What makes a binder fit an SCP2 sterol-binding domain protein?

The target is an SCP2 sterol-binding domain-containing protein from Anaerolineae.

Target sequence: MPKRFLSIEDAFRFLEEHFLPEKATETDVTVQLHLTGEGGGDWFIRIQGGQLKVVPGVAEGMPDLTVTVNTADYLALLNGEMDPLAAYLRGRVQVQGEVKLVYRLQYLFRLPEA

Starting binder: MLSVKEVVEKAKGMNREQRKEFAEKYEKTDYSRKEKLFLALALLALDYAEANGGSEESIKQAYKIIEELYELSQQ

Here is the predicted structure of the unmutated complex.
């Protein structure tokens, strides 16, 4: 049964557990997350050479993609409880940089879909 | 019901305000989550080009990005 994420730590652990190193051998990206509101904070995700790291804080260089969203909305999107088009229409998510990474990153993980 | 590619083609001729009003029509459709994500990202690409001046080159780059997003969405 698919797990429902209740915290950012749950979601990050899931990403680490479902990461597919064999699909990321030539990947070299940094994604910055700015999670606002309760339970939030800053993390960056570094994927390089088939390895994934989720690091608290702000990346030192320029990230390839920056996503800003409140924590509850982020969890709702991950849990399939918020429609991505609705999130766009209501201005819930700000995305800057290489937007193609939103799709490419999904293929680097074994993610359940409905 | 239009395909998500057809929806984006219609949106290409609109400004940002027109695109948001137009896209609201598709919020409740039976598109898959992956199709909804494609629409959201494609519309964001058009918004970004417009916010950065709306030059012919920035719009053409957005169209190229949208084609790549569509191909990725089909995988």
């Amino acid at each position: 049964m698919p797990k429902r994420f209740l915290s950012i730590e749950d979601a990050f652990r899931f990403l680490e557990e479902h990461f597919l190193p064999e699909k990321a051998t030539e990947t070299d990206v940094t994604v910055q997350l700015h999670l606002t509101g309760e339970g939030g904070g800053d993390w960056f995700i570094r994927i390089q050479g088939g390895q994934l790291k989720v690091v608290p804080g702000v990346a030192e260089g320029m990230p390839d993609l920056t996503v800003t969203v409140n924590t509850a909305d982020y969890l709702a999107l991950l849990n399939g409880e918020m429609d991505p088009l609705a999130a766009y229409l209501r201005g819930r998510v700000q995305v800057q940089g290489e937007v193609k990474l939103v799709y490419r990153l999904q293929y680097l993980f074994r993610l359940p879909e409905a | 019901m239009l395909s998500v590619k057809e929806v984006v083609e219609k949106a290409k001729g609109m400004n940002r305000e027109q695109r948001k009003e137009f896209a609201e029509k598709y919020e409740k459709t039976d598109y898959s989550r992956k199709e909804k994500l494609f629409l959201a990202l494609a519309l964001l690409a058009l918004d970004y080009a417009e916010a950065n001046g709306g030059s012919e080159e920035s719009i053409k780059q957005a169209y190229k990005i949208i084609e790549e997003l569509y191909e990725l969405s089909q995988q």

Every structure and every outcome below was computed from models and their interface scores; none was measured in an experiment.

What happens if lysine 20 to glutamate, alanine 23 to glutamate, alanine 40 to glutamate and leucine 43 to alanine are all made at once? In the starting design, the first baseline, Lys20 and Ala23 on the binder's helix 2 lightly graze the target's Leu89, with Lys20 also near Tyr88 and Ala23 near Leu85. On helix 3, Ala40 brushes Pro84, Leu85 and Tyr88, while Leu43 rests firmly on Tyr88. The variant is expected to be a much weaker binder, and the baseline stays. The model finds no reliable placement for it, so there are no new contacts to read. A likely reason is that three added negative charges suit this largely greasy patch poorly.

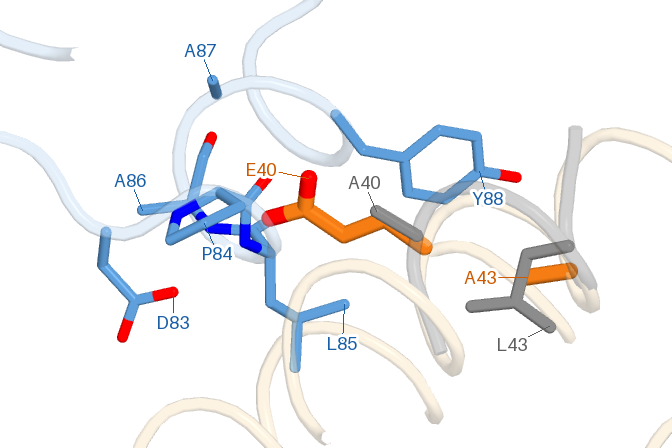
Close-up of alanine 40 to glutamate and leucine 43 to alanine near target residues Pro84, Leu85 and Tyr88, with the old side chains gray, the new ones orange and the target's residues blue; the variant is laid onto the earlier design's pose. The close-ups each come from a single predicted structure, whose polar contacts are dashed; the discussion ignores those that don't recur across predictions.

How does helix 3 respond to leucine 37 to isoleucine together with leucine 44 to alanine? Leu37 touches the target's Pro84, Val102 and Tyr103, and Leu44 touches Tyr88 and Val95. This variant is expected to be a stronger binder, and both changes enter the baseline. Ile37 keeps Pro84 and Tyr103 but lets go of Val102; Ala44 keeps Tyr88 but not Val95. Elsewhere, the binder's Leu41 reaches Val99 and Leu72 reaches Lys100. The smaller alanine may relieve crowding, though the contacts don't prove it or say which change matters more.

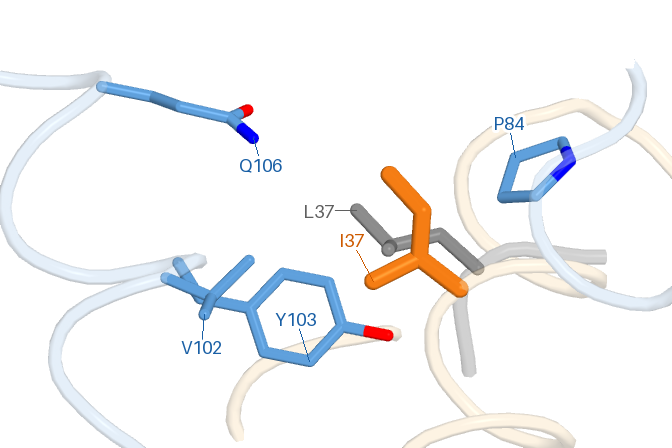
Close-up of leucine 37 to isoleucine beside target residues Pro84, Val102, Tyr103 and Gln106.

Would leucine 39 to isoleucine, paired with serine 73 to methionine, make a difference? Leu39 on helix 3 lies against the target's Leu85, and Ser73 on helix 4 against Tyr103. The pair is expected to be a stronger binder than the baseline, so both changes are kept. Each new side chain touches the same target residue as the old one. Methionine is larger and less polar than serine, which probably gives Tyr103 a better partner, but the two changes were not tested apart.

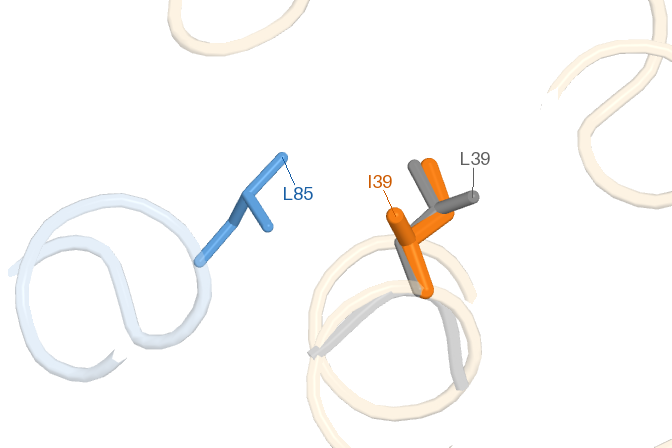
Close-up of leucine 39 to isoleucine against the target's Leu85.

Can a different positive charge serve at position 33, with arginine 33 to lysine and alanine 44 to leucine? Arg33, on helix 3, uses its side chain to hydrogen-bond the backbone of the target's Leu77 and Met82, and it also lies on Pro84. Ala44 sits against Tyr88. The variant is expected to be a weaker binder and is not carried forward. Lys33 makes only faint contact with Leu77, Leu78 and Pro84, while Leu44 regains Val95 alongside Tyr88. Lysine keeps the charge but has fewer hydrogen-bonding groups than arginine, a plausible cause of the loss.

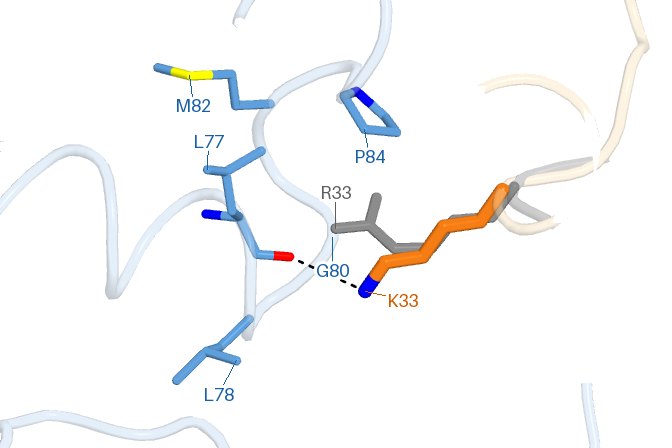
Close-up of arginine 33 to lysine near target residues Leu77, Leu78, Gly80, Met82 and Pro84.

What do alanine 23 to serine, tyrosine 26 to lysine, leucine 41 to alanine and leucine 43 to lysine do together? On helix 2, Ala23 meets the target's Leu89 and Tyr26 only skims Leu85. On helix 3, Leu41 fits against Val99 and Val102, and Leu43 against Tyr88. The combination is expected to be a much weaker binder, leaving the baseline unchanged. Again the model offers no trustworthy pose. Trimming Leu41 and placing a charge at position 43 probably cost greasy contact, though all four changes share the blame.

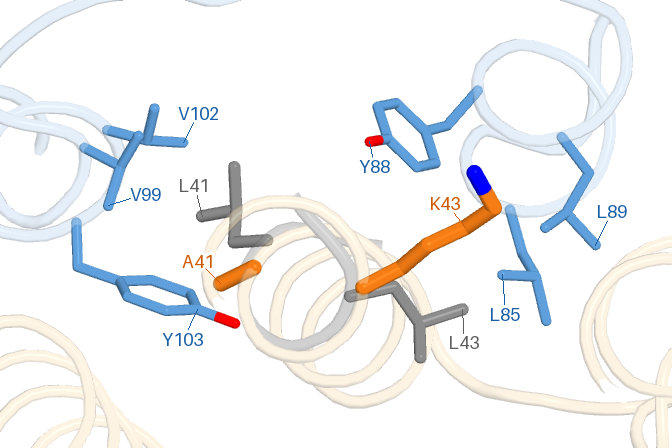
Close-up of leucine 41 to alanine and leucine 43 to lysine near target residues Tyr88, Leu89, Val99, Val102 and Tyr103, with the variant laid onto the earlier design's pose.

Does the interface accept arginine 33 to phenylalanine, isoleucine 37 to threonine, tyrosine 48 to glutamine and methionine 73 to lysine? Arg33 hydrogen-bonds the backbone of the target's Leu77 and Met82 and touches Pro84; Ile37 covers Pro84 and Tyr103; Met73 covers Tyr103; Tyr48, also on helix 3, has no lasting contact. This variant is expected to be a much weaker binder, and none of it is kept. Phe33 touches Gly80 and Pro84, Thr37 only Pro84, and Lys73 still meets Tyr103, while Gln48 gains a hydrogen bond to the backbone of Gly97. The backbone hydrogen bonds from Lys34 and Phe38 to Tyr103 vanish. Phenylalanine's side chain cannot hydrogen-bond as arginine's does, which likely contributes.

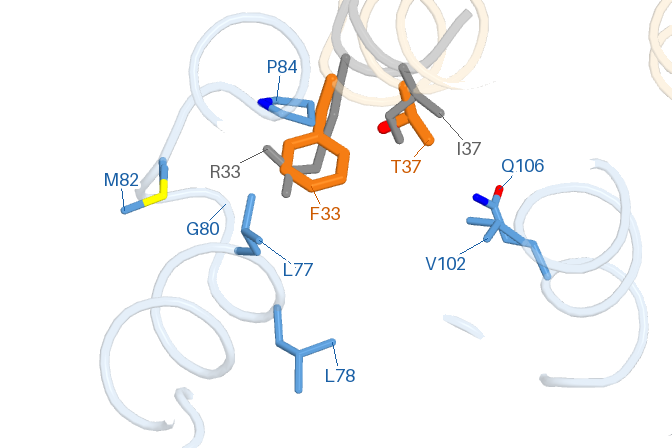
Close-up of arginine 33 to phenylalanine and isoleucine 37 to threonine near target residues Leu77, Gly80, Met82, Pro84 and Val102.

What follows from arginine 19 to lysine, lysine 20 to alanine, alanine 42 to serine and tyrosine 48 to glutamine? Of the four, only Lys20 has a steady contact in the baseline, with the target's Leu89. The variant is expected to be a stronger binder, and all four changes join the baseline. Lys19 takes over at Leu89, Ala20 and Ser42 touch nothing steadily, and Gln48 hydrogen-bonds the backbone of Gly97. Nearby, Phe22 now meets Leu89, and Ala23 meets Ala86 and Arg90. The polar glutamine probably helps by finding a hydrogen bond, but its share cannot be separated from the rest.

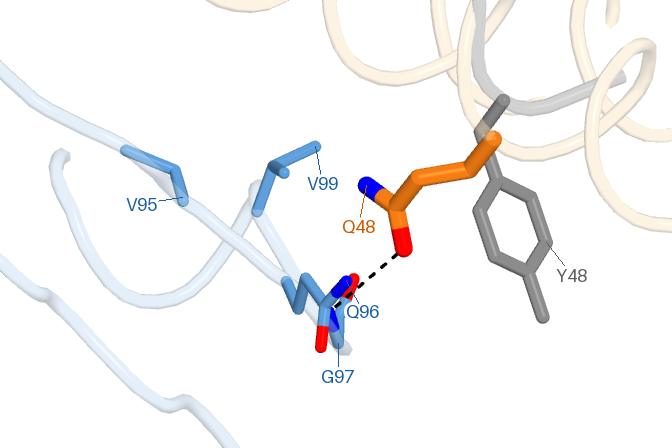
Close-up of tyrosine 48 to glutamine near target residues Val95, Gln96, Gly97 and Val99.

How about alanine 23 to lysine, isoleucine 37 to leucine, isoleucine 39 to alanine and alanine 45 to asparagine? Ala23 sits among the target's Ala86, Leu89 and Arg90; Ile37 touches Pro84 and Tyr103; Ile39 touches Leu85; Ala45, on helix 3, has no steady partner. The result is expected to be a much weaker binder, and the baseline holds. The first three positions keep their target partners, and Asn45 picks up Val99. But Lys23 puts a positive charge beside Arg90, and Glu27 loses its salt bridge with that same arginine. Repulsion between like charges is a reasonable suspect.

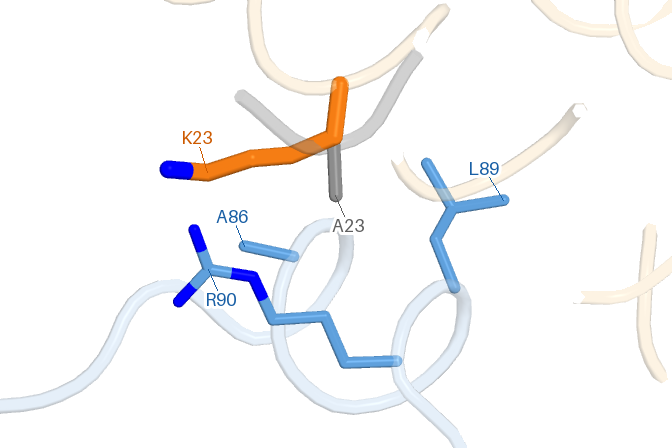
Close-up of alanine 23 to lysine near target residues Ala86, Leu89 and Arg90.

Could aromatic rings do the work on helix 3, through lysine 36 to tyrosine and isoleucine 37 to tyrosine? Lys36 forms a salt bridge with the target's Asp83 and touches Pro84 and Leu85, while Ile37 touches Pro84 and Tyr103. With both rings in place, the design is expected to be a much weaker binder, so neither is adopted. Tyr36 only grazes Asp83 and Pro84; Tyr37 moves to Tyr103 and Gln106. Arg33 also loses its hydrogen bond to the backbone of Met82. Tyrosine has no positive charge to pair with Asp83, which probably accounts for part of the drop.

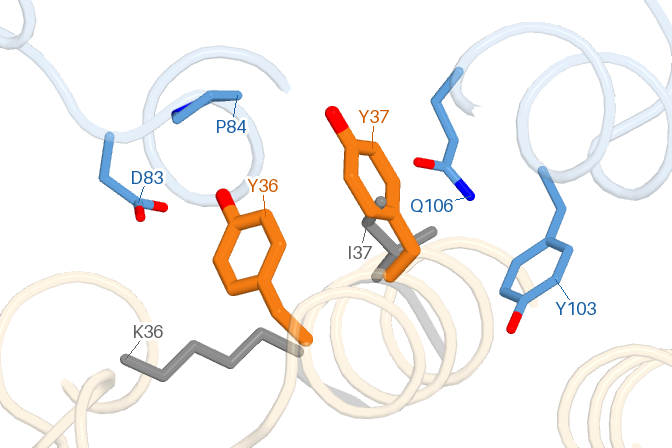
Close-up of lysine 36 to tyrosine and isoleucine 37 to tyrosine near target residues Asp83, Pro84, Tyr103 and Gln106, with the old binder laid onto the new pose.

What if aspartate 47 to leucine is joined by methionine 73 to phenylalanine? Asp47, on helix 3, hydrogen-bonds the target's Tyr88, and Met73 lies on Tyr103. This variant is expected to be a much weaker binder, and the baseline is unchanged. Leu47 hardly meets Tyr88, though the backbone of Ala44 now hydrogen-bonds that tyrosine; Phe73 still covers Tyr103. Leucine's side chain cannot replace the lost hydrogen bond, but that alone may not explain so large a drop.

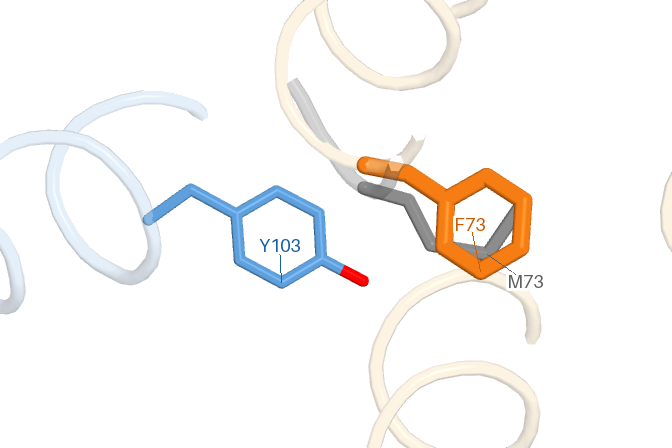
Close-up of methionine 73 to phenylalanine against the target's Tyr103.

Do glutamate 24 to valine, lysine 34 to isoleucine, isoleucine 39 to asparagine and leucine 43 to methionine suit the site? On helix 2, Glu24 forms a salt bridge with the target's Arg90. On helix 3, the backbone of Lys34 hydrogen-bonds Tyr103, Ile39 touches Leu85, and Leu43 lightly meets Leu85, Tyr88 and Leu89. The set is expected to be a much weaker binder and is dropped. Val24 scarcely reaches Arg90. Ile34 keeps the backbone bond and adds side-chain contact with Tyr103, Asn39 stays on Leu85, and Met43 presses on Tyr88 and Leu89. Valine has no charge to offer Arg90, a likely part of the loss.

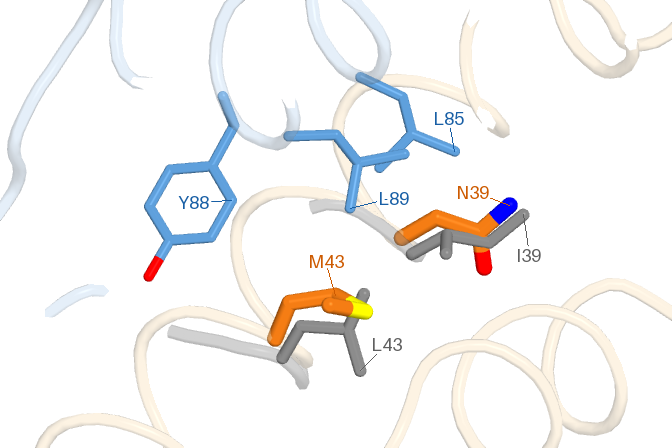
Close-up of isoleucine 39 to asparagine and leucine 43 to methionine near target residues Leu85, Tyr88 and Leu89.

Is there room to adjust helix 4 and the binder's tail with leucine 69 to valine and glutamine 75 to leucine? Leu69 spans the target's Val99, Lys100 and Tyr103, while Gln75 has no steady contact. The variant is expected to be a weaker binder, and neither change is retained. Val69 loses Val99, and Leu75 gains Tyr107. Valine is smaller than leucine, so it probably fills less of the space beside Val99.

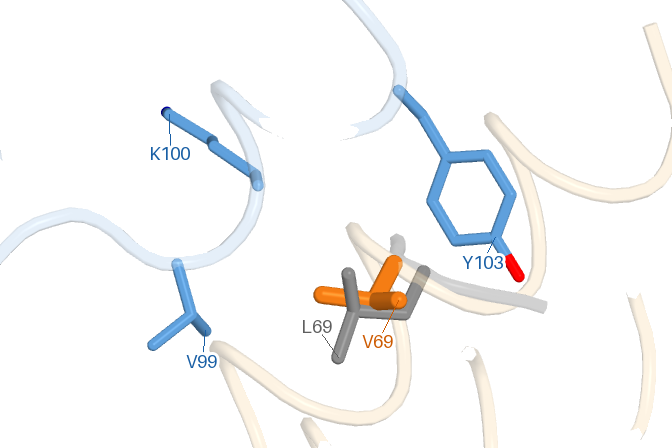
Close-up of leucine 69 to valine near target residues Val99, Lys100 and Tyr103.

What do lysine 19 to arginine and isoleucine 37 to glutamine bring? Lys19 rests on the target's Leu89, and Ile37 on Pro84 and Tyr103. Together they are expected to give a weaker binder, so the baseline stands. Arg19 has no steady contact, and Ala23 loses Ala86 and Arg90. Gln37 still meets Pro84 and Tyr103, but its polar end is probably a poorer match for proline than isoleucine's greasy surface.

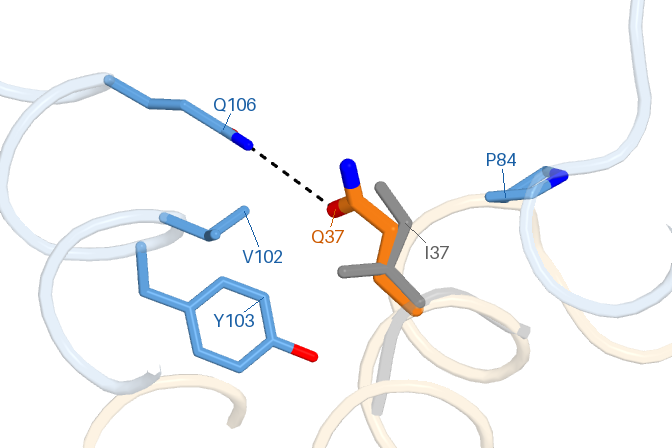
Close-up of isoleucine 37 to glutamine near target residues Pro84, Val102, Tyr103 and Gln106.

How much depends on phenylalanine 22 and aspartate 47, changed to lysine and asparagine? Phe22, on helix 2, touches the target's Leu89, and Asp47 hydrogen-bonds Tyr88. The variant is expected to be about as strong a binder as the baseline, which is kept. Lys22 makes no steady contact and Asn47 only a faint one with Tyr88. Tyr26 now touches Leu85 and Leu89, and Leu43 touches Tyr88, so these gains may offset the losses.

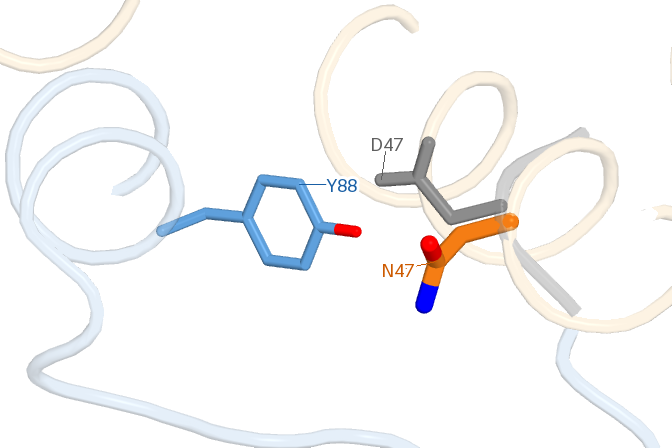
Close-up of aspartate 47 to asparagine near the target's Tyr88.

Can the binder absorb glutamate 27 to aspartate, lysine 36 to glutamine, isoleucine 37 to phenylalanine and leucine 69 to glutamine? Glu27, on helix 2, pairs with the target's Arg90 and touches Asp83 and Ala86. Lys36 pairs with Asp83 and touches Pro84 and Leu85; Ile37 covers Pro84 and Tyr103; Leu69 covers Val99, Lys100 and Tyr103. This variant is expected to be a much weaker binder, and nothing is carried over. No dependable pose emerges. Glutamine at 36 lacks the charge that pairs with Asp83, one probable cost among several.

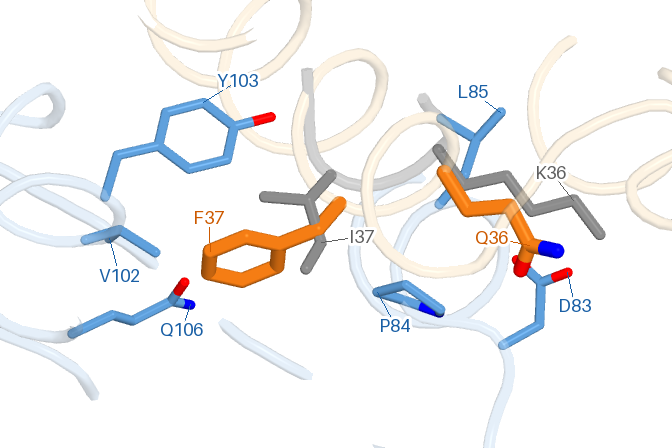
Close-up of lysine 36 to glutamine and isoleucine 37 to phenylalanine near target residues Asp83, Pro84, Leu85 and Tyr103, with the variant laid onto the earlier design's pose.

What becomes of the contacts around Tyr103 with leucine 41 to glutamine and leucine 72 to valine? Leu41 touches the target's Val99, Val102 and Tyr103; Leu72, on helix 4, touches Lys100, Tyr103 and Arg104. The pair is expected to be a much weaker binder, and the baseline remains. Both new side chains reach only Tyr103. Polar glutamine is probably a poor companion for the two valines, though the shorter Val72 may matter as well.

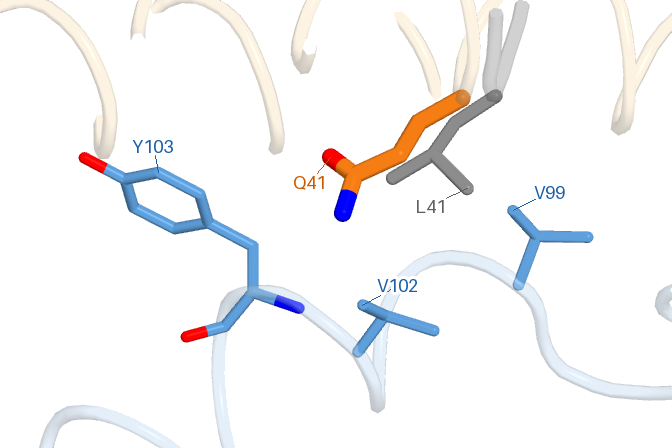
Close-up of leucine 41 to glutamine near target residues Val99, Val102 and Tyr103.

And leucine 41 to arginine, alanine 44 to leucine, leucine 72 to methionine and glutamine 75 to valine? Leu41 and Leu72 hold the same contacts as before, Ala44 sits on the target's Tyr88, and Gln75 is free. The variant is expected to be a much weaker binder and is not adopted. Arg41 keeps only Tyr103, Met72 loses all steady contact, and Val75 gains none. Leu44 does reach Tyr88, Val99 and Tyr103, evidently without making up the difference. A charged arginine likely sits badly beside valines.

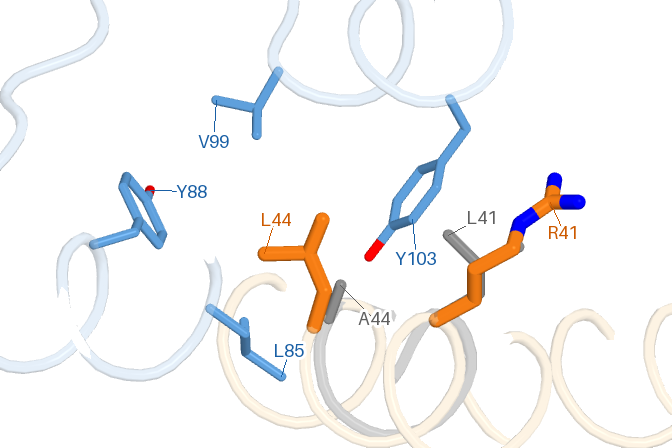
Close-up of alanine 44 to leucine and leucine 41 to arginine near target residues Tyr88, Val99 and Tyr103, with the old binder laid onto the new pose.

The best design overall is therefore the baseline set by the lysine 19, alanine 20, serine 42 and glutamine 48 variant, which also carries Ile37, Ala44, Ile39 and Met73. It is expected to be a much stronger binder than the starting design.

Final binder: MLSVKEVVEKAKGMNREQKAEFAEKYEKTDYSRKEKIFIALSLAALDQAEANGGSEESIKQAYKIIEELYELMQQ

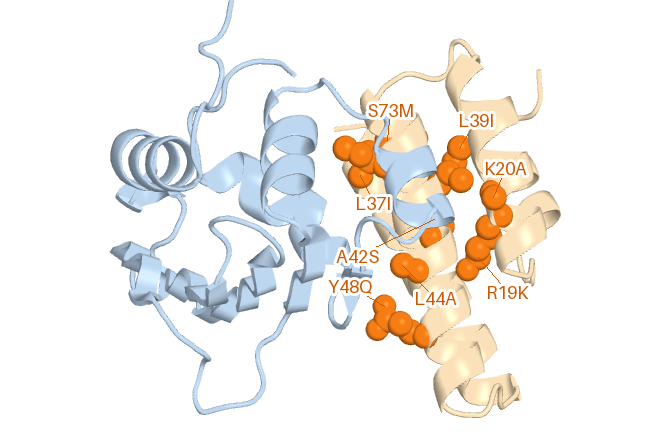
The whole final complex, with the target pale blue, the binder pale orange and the side chains that differ from the start shown as orange spheres.

What does this target want from a binder? The predictions favor a greasy core on helices 3 and 4: isoleucine at 37 and 39, and leucine at 41, 69 and 72, set against Pro84, Leu85, Val99, Val102 and Tyr103. Every replacement tried from the final design at these positions came in a weaker variant, though always alongside other changes. Methionine at 73 suits Tyr103, and small alanine at 44 looks preferable to leucine.

Around that core, charges should match. Glu24 and Glu27 face Arg90, Lys36 faces Asp83, and Glu68, never altered, faces Lys100. Arg33 and Gln48 add side-chain hydrogen bonds to the target's backbone. Positions 22 and 47 seem more forgiving, since lysine and asparagine there came out about even, but leucine at 47 appeared in a much weaker variant. The predictions advise against putting charge at 23, 41 or 43, or giving up the charged partners of Asp83 and Arg90. Because changes were tested in groups, these are leanings rather than proven rules.